# Mutating a minibinder against ribosomal protein bS6

The target is bS6, a protein of the small subunit of the bacterial ribosome. The binding site covers the face of its β-sheet, the adjoining loops and a helix near the C-terminus.

Target sequence: MNQYETVFILTPVLSDVQMKEAVEKFKGILQAEGAEIINEENWGLKKLAYPIQKKSTGFYQLVEFNADPTVIDKLELNFRRDERVIRFLTFKMDKYAAEYAAKRRSVKSNKKED

Starting minibinder, 87 residues: GVEVRKDEGVVILTNENGLRVDIEVFFDEDGDLVLLAWVIKDGREDTIGVRYPPTDEEAIELLKKRLEEYDEEIAEKAAEAVREVLQ

The two are predicted to dock like this:
């Protein structure tokens, strides 16, 4: 059981509803494979390193989760099969990064204790 | 040699051996540096993500070390280019 972050980039031609449906699909895939979702972040519309499908931007979504390494192959296969996903990247978090991320989430949710 | 192209928040490196590295450089909403890299050769794509480093330089060094597994000159040029983009 390792902690991962996945960033997936959705085509900018989706409606808000379609985007939420896509995000919920991939969260559902993770949960069906036994992953525990820790956090999600909507990074919004960002510039791509290069144009993909004639688009220069995409919607960046991050999901942070705990899972067995075997879940990653399944997740990424589903990304590749989904036409709404134009690029993606998954990486394992080391202990330091995981502790820092948890601290940052605690600070954000607890403004008065800042 | 290694060809380096830079734009706002973007670094792209290629070498004569067909290795390509795309790097996206930005800050998240909390002001923490994010480095996302795609390493492409022979139709295969590997990924590197660096988040939550104590400093920008430590993040750049982590990216460099990961890229050294592919090509040392690419790794050196990538670190140099990312530093320049951050300036």

All structures and binding outcomes here come from a model's assessment of the interface, not from measurement.

In the starting complex, binder Phe26, Val34, Leu36 and Trp38 cover a largely hydrophobic surface that includes target Ile9, Trp43, Tyr60 and Leu89. Around it, acidic binder residues pair with target Lys47, Arg87, Arg104 and Lys108, while binder Arg51 meets target Glu5 and Glu41. Each mutant is compared with the parent, meaning the best design up to that point.

## Around target Ala49 and Tyr50

The double mutant V10S/I12V is predicted to bind much more tightly and becomes the parent. Both positions lie on the binder's second strand. Ser10 rests against target Ala49 as valine did, and Val12 now sits against the same residue, which isoleucine only grazed. Smaller side chains may let the strand settle closer to this target loop, but the two mutations cannot be credited separately.

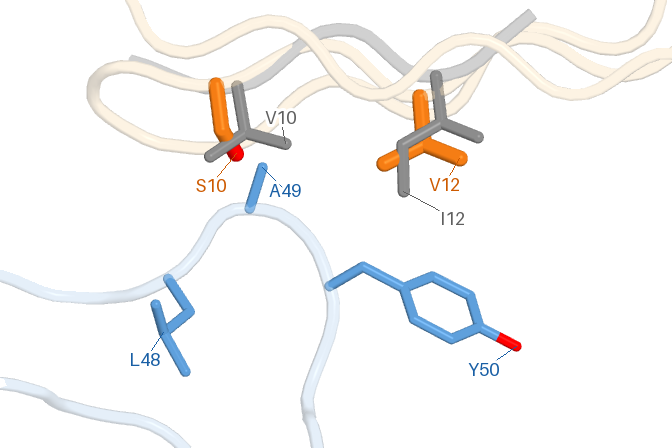
V10S and I12V beside target Leu48, Ala49 and Tyr50, with old side chains in gray, new ones in orange and target residues in blue. These views use one predicted model apiece and draw its polar contacts as dashes; some don't hold up in repeat predictions, and the text doesn't count them.

With R20I, on the third strand, predicted binding is greatly reduced. Binder Arg20 lies against target Tyr50, though near the like charge of target Arg87. Isoleucine removes that repulsion but finds no lasting contact, and binder Asp22 loses its packing against both residues. The long arginine side chain seems to be worth more than its charge costs, and it stays.

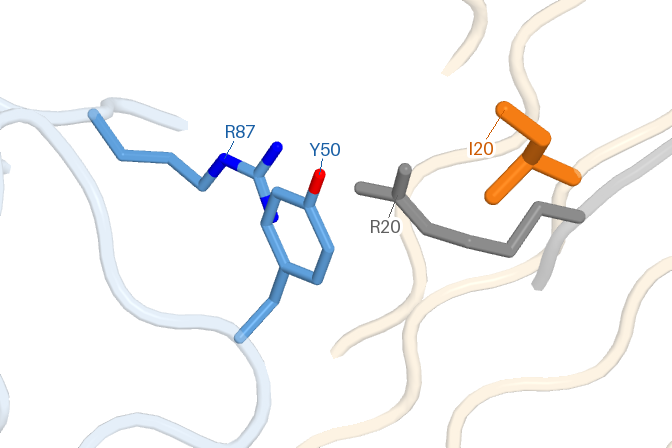
R20I with target Tyr50 and Arg87.

R20T is expected to give a much weaker binder and is set aside. Threonine also fails to hold target Tyr50, and binder Val12 loses its packing against target Ala49, as does binder Trp38 against target Ile9. Polar or not, a short β-branched residue probably lacks the reach needed here.

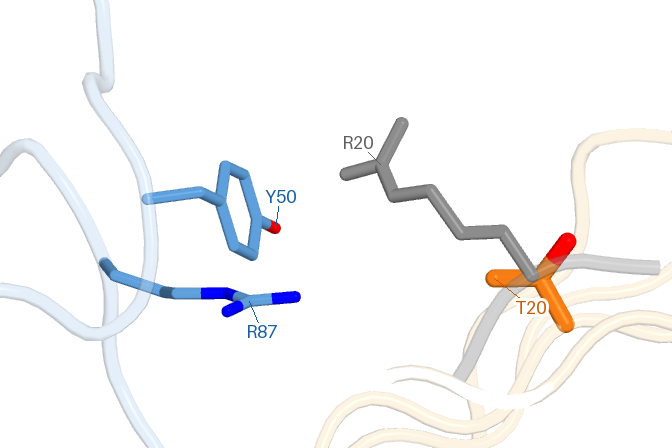
R20T with target Tyr50 and Arg87.

## Across the target's sheet

R51F, in the loop after the binder's fifth strand, is predicted to be strongly deleterious. Arg51 forms a salt bridge with target Glu5 and lies against target Trp43 and Phe91. With phenylalanine, the model cannot place the binder reliably, so there are no new contacts to interpret. A ring might suit the aromatic neighbours, but it cannot replace the charge pair. The parent keeps arginine.

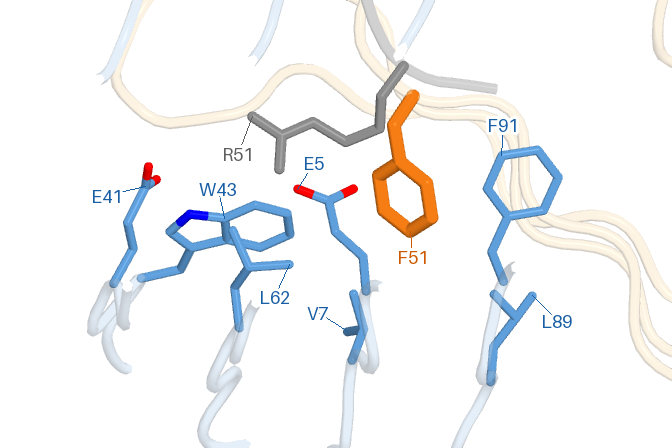
R51F among target residues including Glu5, Glu41, Trp43 and Phe91.

The third-strand mutant E24F is predicted to bind far more weakly and is dropped. Binder Glu24 hydrogen-bonds to target Tyr60 and to the backbone of target Ala49. The mutant's placement is too uncertain to read, but phenylalanine can make neither bond, and its bulk may fit poorly.

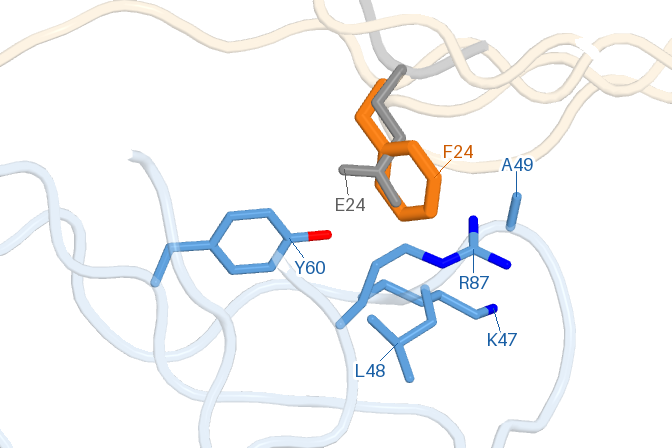
E24F near target Leu48, Ala49 and Tyr60.

F26H, further along that strand, is predicted to be beneficial and joins the parent. Histidine keeps phenylalanine's packing against target Trp43 and Lys46 and adds target Tyr60. Nearby, binder Asp28 gains contact with target Trp43, which binder Arg51 leaves, and the backbone of binder Glu29 hydrogen-bonds to target Glu41. A smaller, more polar ring may fit this partly aromatic, partly charged patch better.

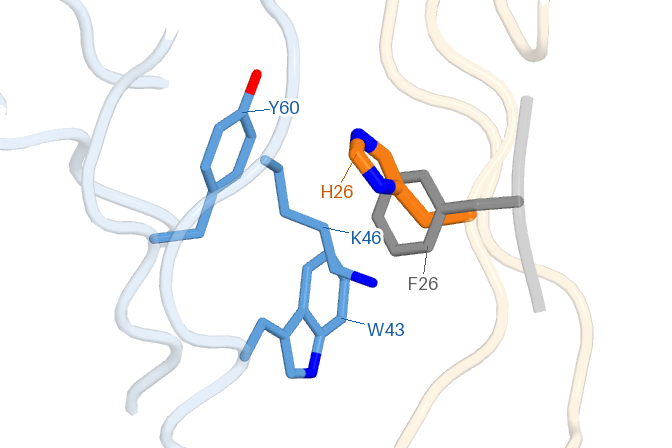
F26H with target Trp43, Lys46 and Tyr60.

## The target's C-terminal helix and contacts beyond it

D30A, in the loop between the third and fourth strands, leaves predicted binding essentially unchanged, and the parent retains aspartate. Binder Asp30 holds target Arg104 through a salt bridge and a backbone hydrogen bond, whereas alanine only brushes target Arg104 and Lys108. Aspartate also sits near target Glu41, so relief of that repulsion may offset the loss.

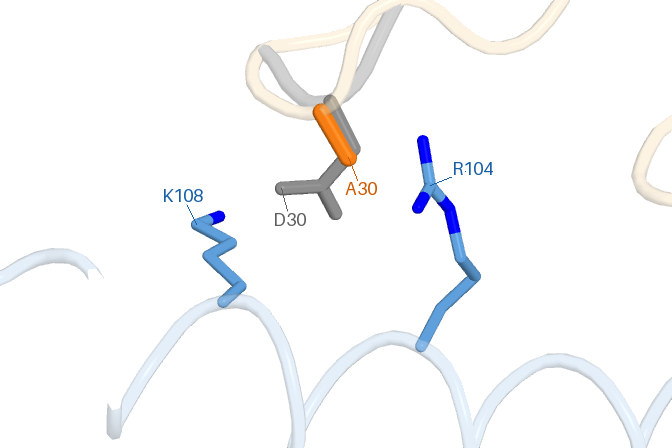
D30A with target Arg104 and Lys108.

Combining D30Q with W38A, on the fourth strand, sharply reduces predicted binding, and neither is kept. Binder Gln30 still touches target Arg104 but loses the salt bridge and hydrogen bond. Binder Trp38 lies across target Ile9, Arg87 and Leu89 and hydrogen-bonds to the backbone of target Phe88, while alanine scarcely reaches Arg87. Since position 30 tolerates alanine, the missing indole is the likelier cause, although W38A is not tested alone.

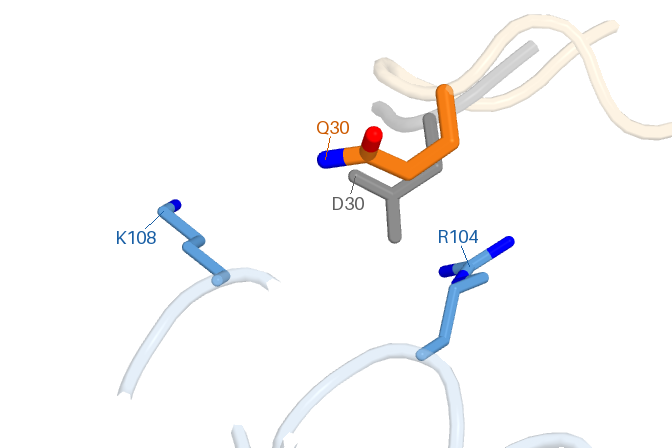
D30Q with target Arg104 and Lys108.

The loop mutant T55P is predicted to bind more tightly and becomes the parent. Neither threonine nor proline makes lasting contact with the target. The changes appear just upstream, where binder Tyr52 gains target Tyr96 and binder Pro53 gains target Tyr96 and Ala97. Some contacts disappear, including binder Arg51's salt bridge with target Glu41. Proline restricts the backbone and may hold the loop in a shape that suits the target's helix.

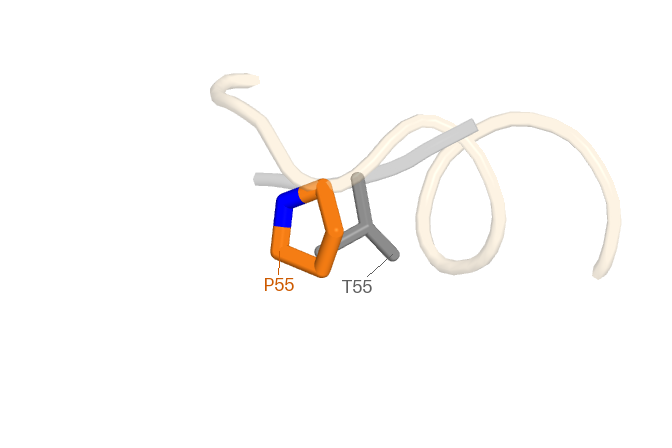
T55P, with no target residue close enough to be drawn.

Together, R5K on the first strand and D32A on the fourth are predicted to be strongly deleterious, so the parent stands. Binder Arg5 hydrogen-bonds to the backbone of target Ala49, and binder Asp32 forms a salt bridge with target Arg104. Neither replacement keeps a stable contact, and binder Asp30 loses its bonds to target Arg104 and Lys108. Separate parts of the interface change at once, so the loss cannot be assigned to either mutation.

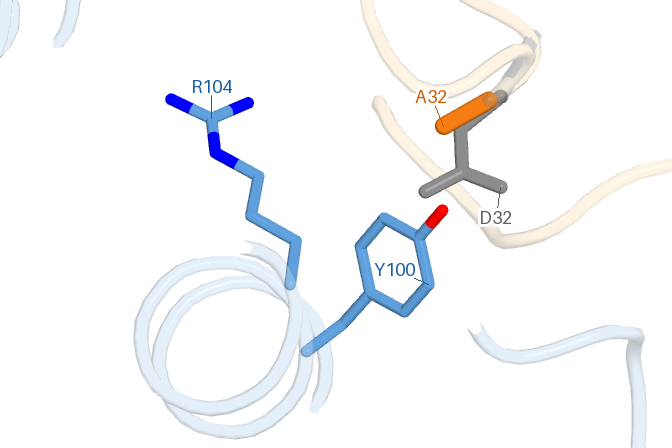
D32A with target Tyr100 and Arg104.

## The rims at target Ala49, Tyr50 and Tyr100

R5S alone is expected to make a much weaker binder and is not retained. Serine loses the hydrogen bond to target Ala49, and distant packing by binder Pro53 and Pro54 on the target's helix also suffers. Neither serine nor lysine reproduces the bond, which suggests that it depends on arginine's reach and guanidinium group.

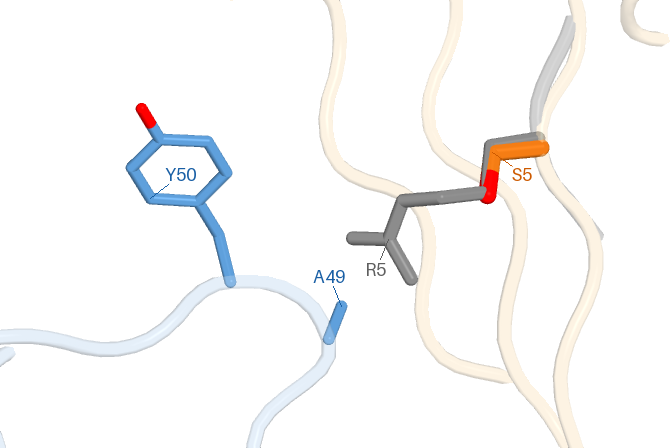
R5S with target Ala49 and Tyr50.

R20T, now made in the parent carrying F26H and T55P, reduces predicted binding and is dropped. Threonine again gives up target Tyr50, and binder Trp38 loses its packing against target Phe88. The penalty is smaller than in the earlier background, but the preference for arginine persists.

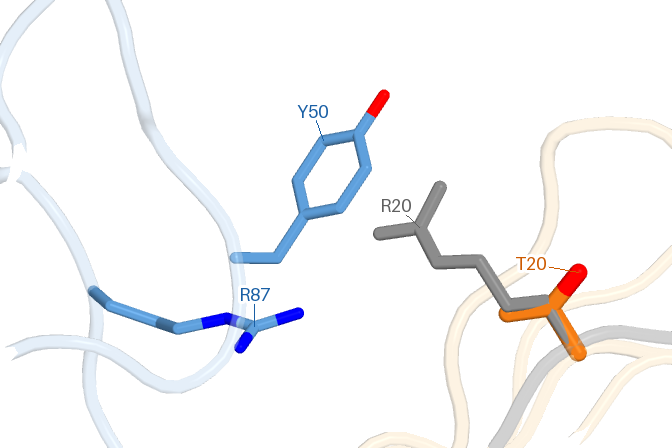
R20T beside target Tyr50 and Arg87.

The loop mutant P54G is predicted to bind more weakly, so proline stays. Binder Pro54 rests against target Tyr100, a contact that glycine does not maintain. Binder Arg51 regains packing against target Glu5, apparently without making up the difference. Both the missing ring and a more flexible loop could contribute.

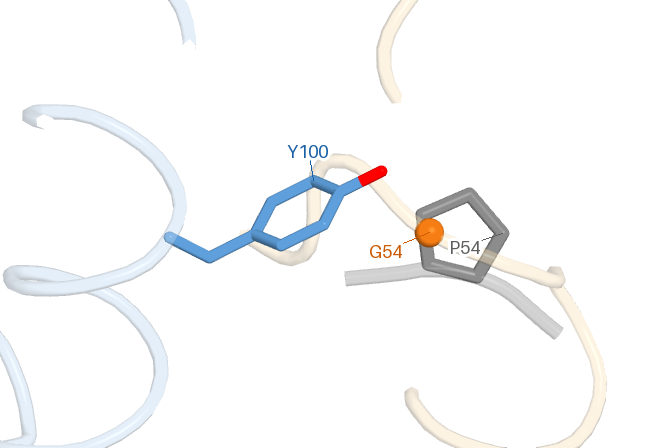
P54G with target Tyr100.

## The centre, from target Trp43 to Leu89

With H26D, predicted binding is greatly reduced, and the parent keeps histidine. Aspartate still touches target Trp43 and forms a salt bridge with target Lys46, but it loses histidine's packing against Lys46 and target Tyr60. Both phenylalanine and histidine supply a ring here, and that flat surface seems to matter more than an added charge pair.

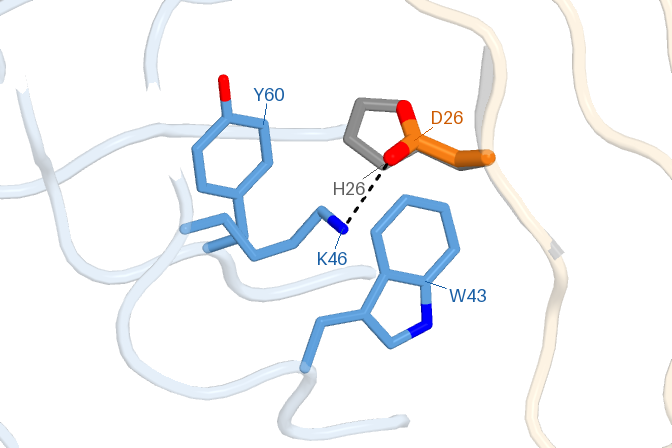
H26D with target Trp43, Lys46 and Tyr60.

The double mutant E24A/T47S is expected to be a far weaker binder and is discarded. Binder Ala24 loses the hydrogen bonds to target Ala49 and Tyr60, and binder Val12 comes away from Ala49. On the fifth strand, Ser47 keeps threonine's contact with target Leu89. The contacts point toward position 24, in keeping with E24F, but a contribution from T47S cannot be excluded.

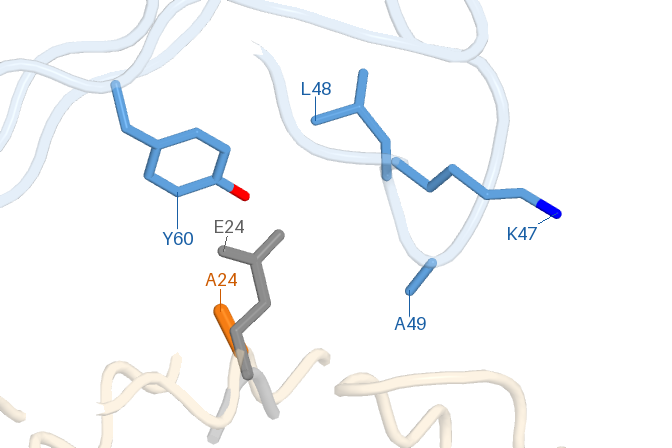
E24A with target Lys47, Leu48, Ala49 and Tyr60.

T47L is predicted to be strongly deleterious and is not carried forward. Leucine keeps the contact with target Leu89 and adds target Phe88, while binder Trp38 loses its own packing against Phe88. The larger side chain may compete with the tryptophan, though this exchange hardly explains so large a loss.

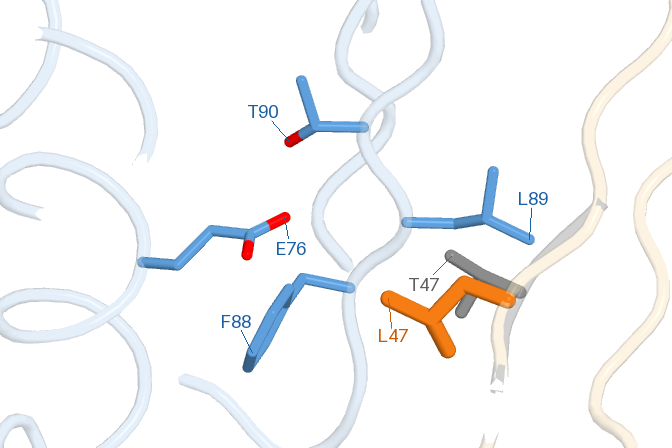
T47L with target Glu76, Phe88, Leu89 and Thr90.

## The whole interface

The best design carries V10S, I12V, F26H and T55P, and is predicted to bind much more tightly than the starting minibinder.

Final sequence: GVEVRKDEGSVVLTNENGLRVDIEVHFDEDGDLVLLAWVIKDGREDTIGVRYPPPDEEAIELLKKRLEEYDEEIAEKAAEAVREVLQ

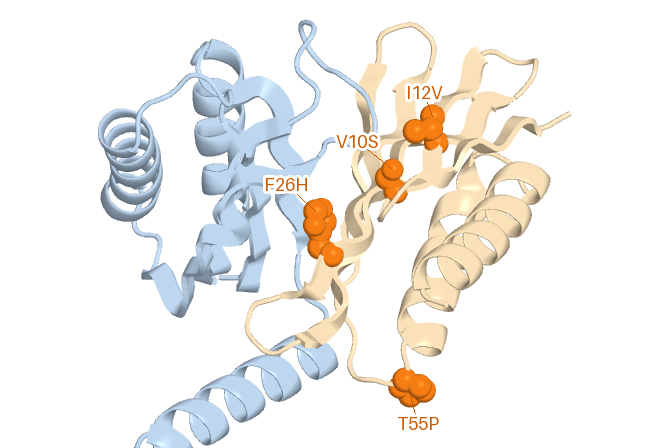
The final complex, with the target in pale blue, the binder in pale orange and side chains that differ from the start as orange spheres.

At the target's Ala49–Tyr50 loop, the predictions favor long polar side chains on the binder: Arg5 and Glu24 to hydrogen-bond to the backbone, and Arg20 to reach Tyr50 despite a nearby positive charge. Beside them, the smaller Ser10 and Val12 are favored as a pair.

Over the target's sheet, they favor a compact polar ring at binder position 26, threonine over leucine at 47, and arginine at 51 opposite target Glu5. Binder Trp38 appears to anchor the patch around target Ile9 and Leu89, although that inference rests on its contacts and a double mutant.

At the target's helix, they favor prolines at binder positions 54 and 55, the first for packing and the second probably for loop shape. Binder Asp30 can give way to alanine, while Asp32 is prudent to keep because its role is not isolated.

The changes to avoid, according to the predictions, are shortening binder Arg5 or Arg20, replacing Glu24 or Arg51 with phenylalanine, putting glycine at 54, and trading the ring at 26 for a salt bridge.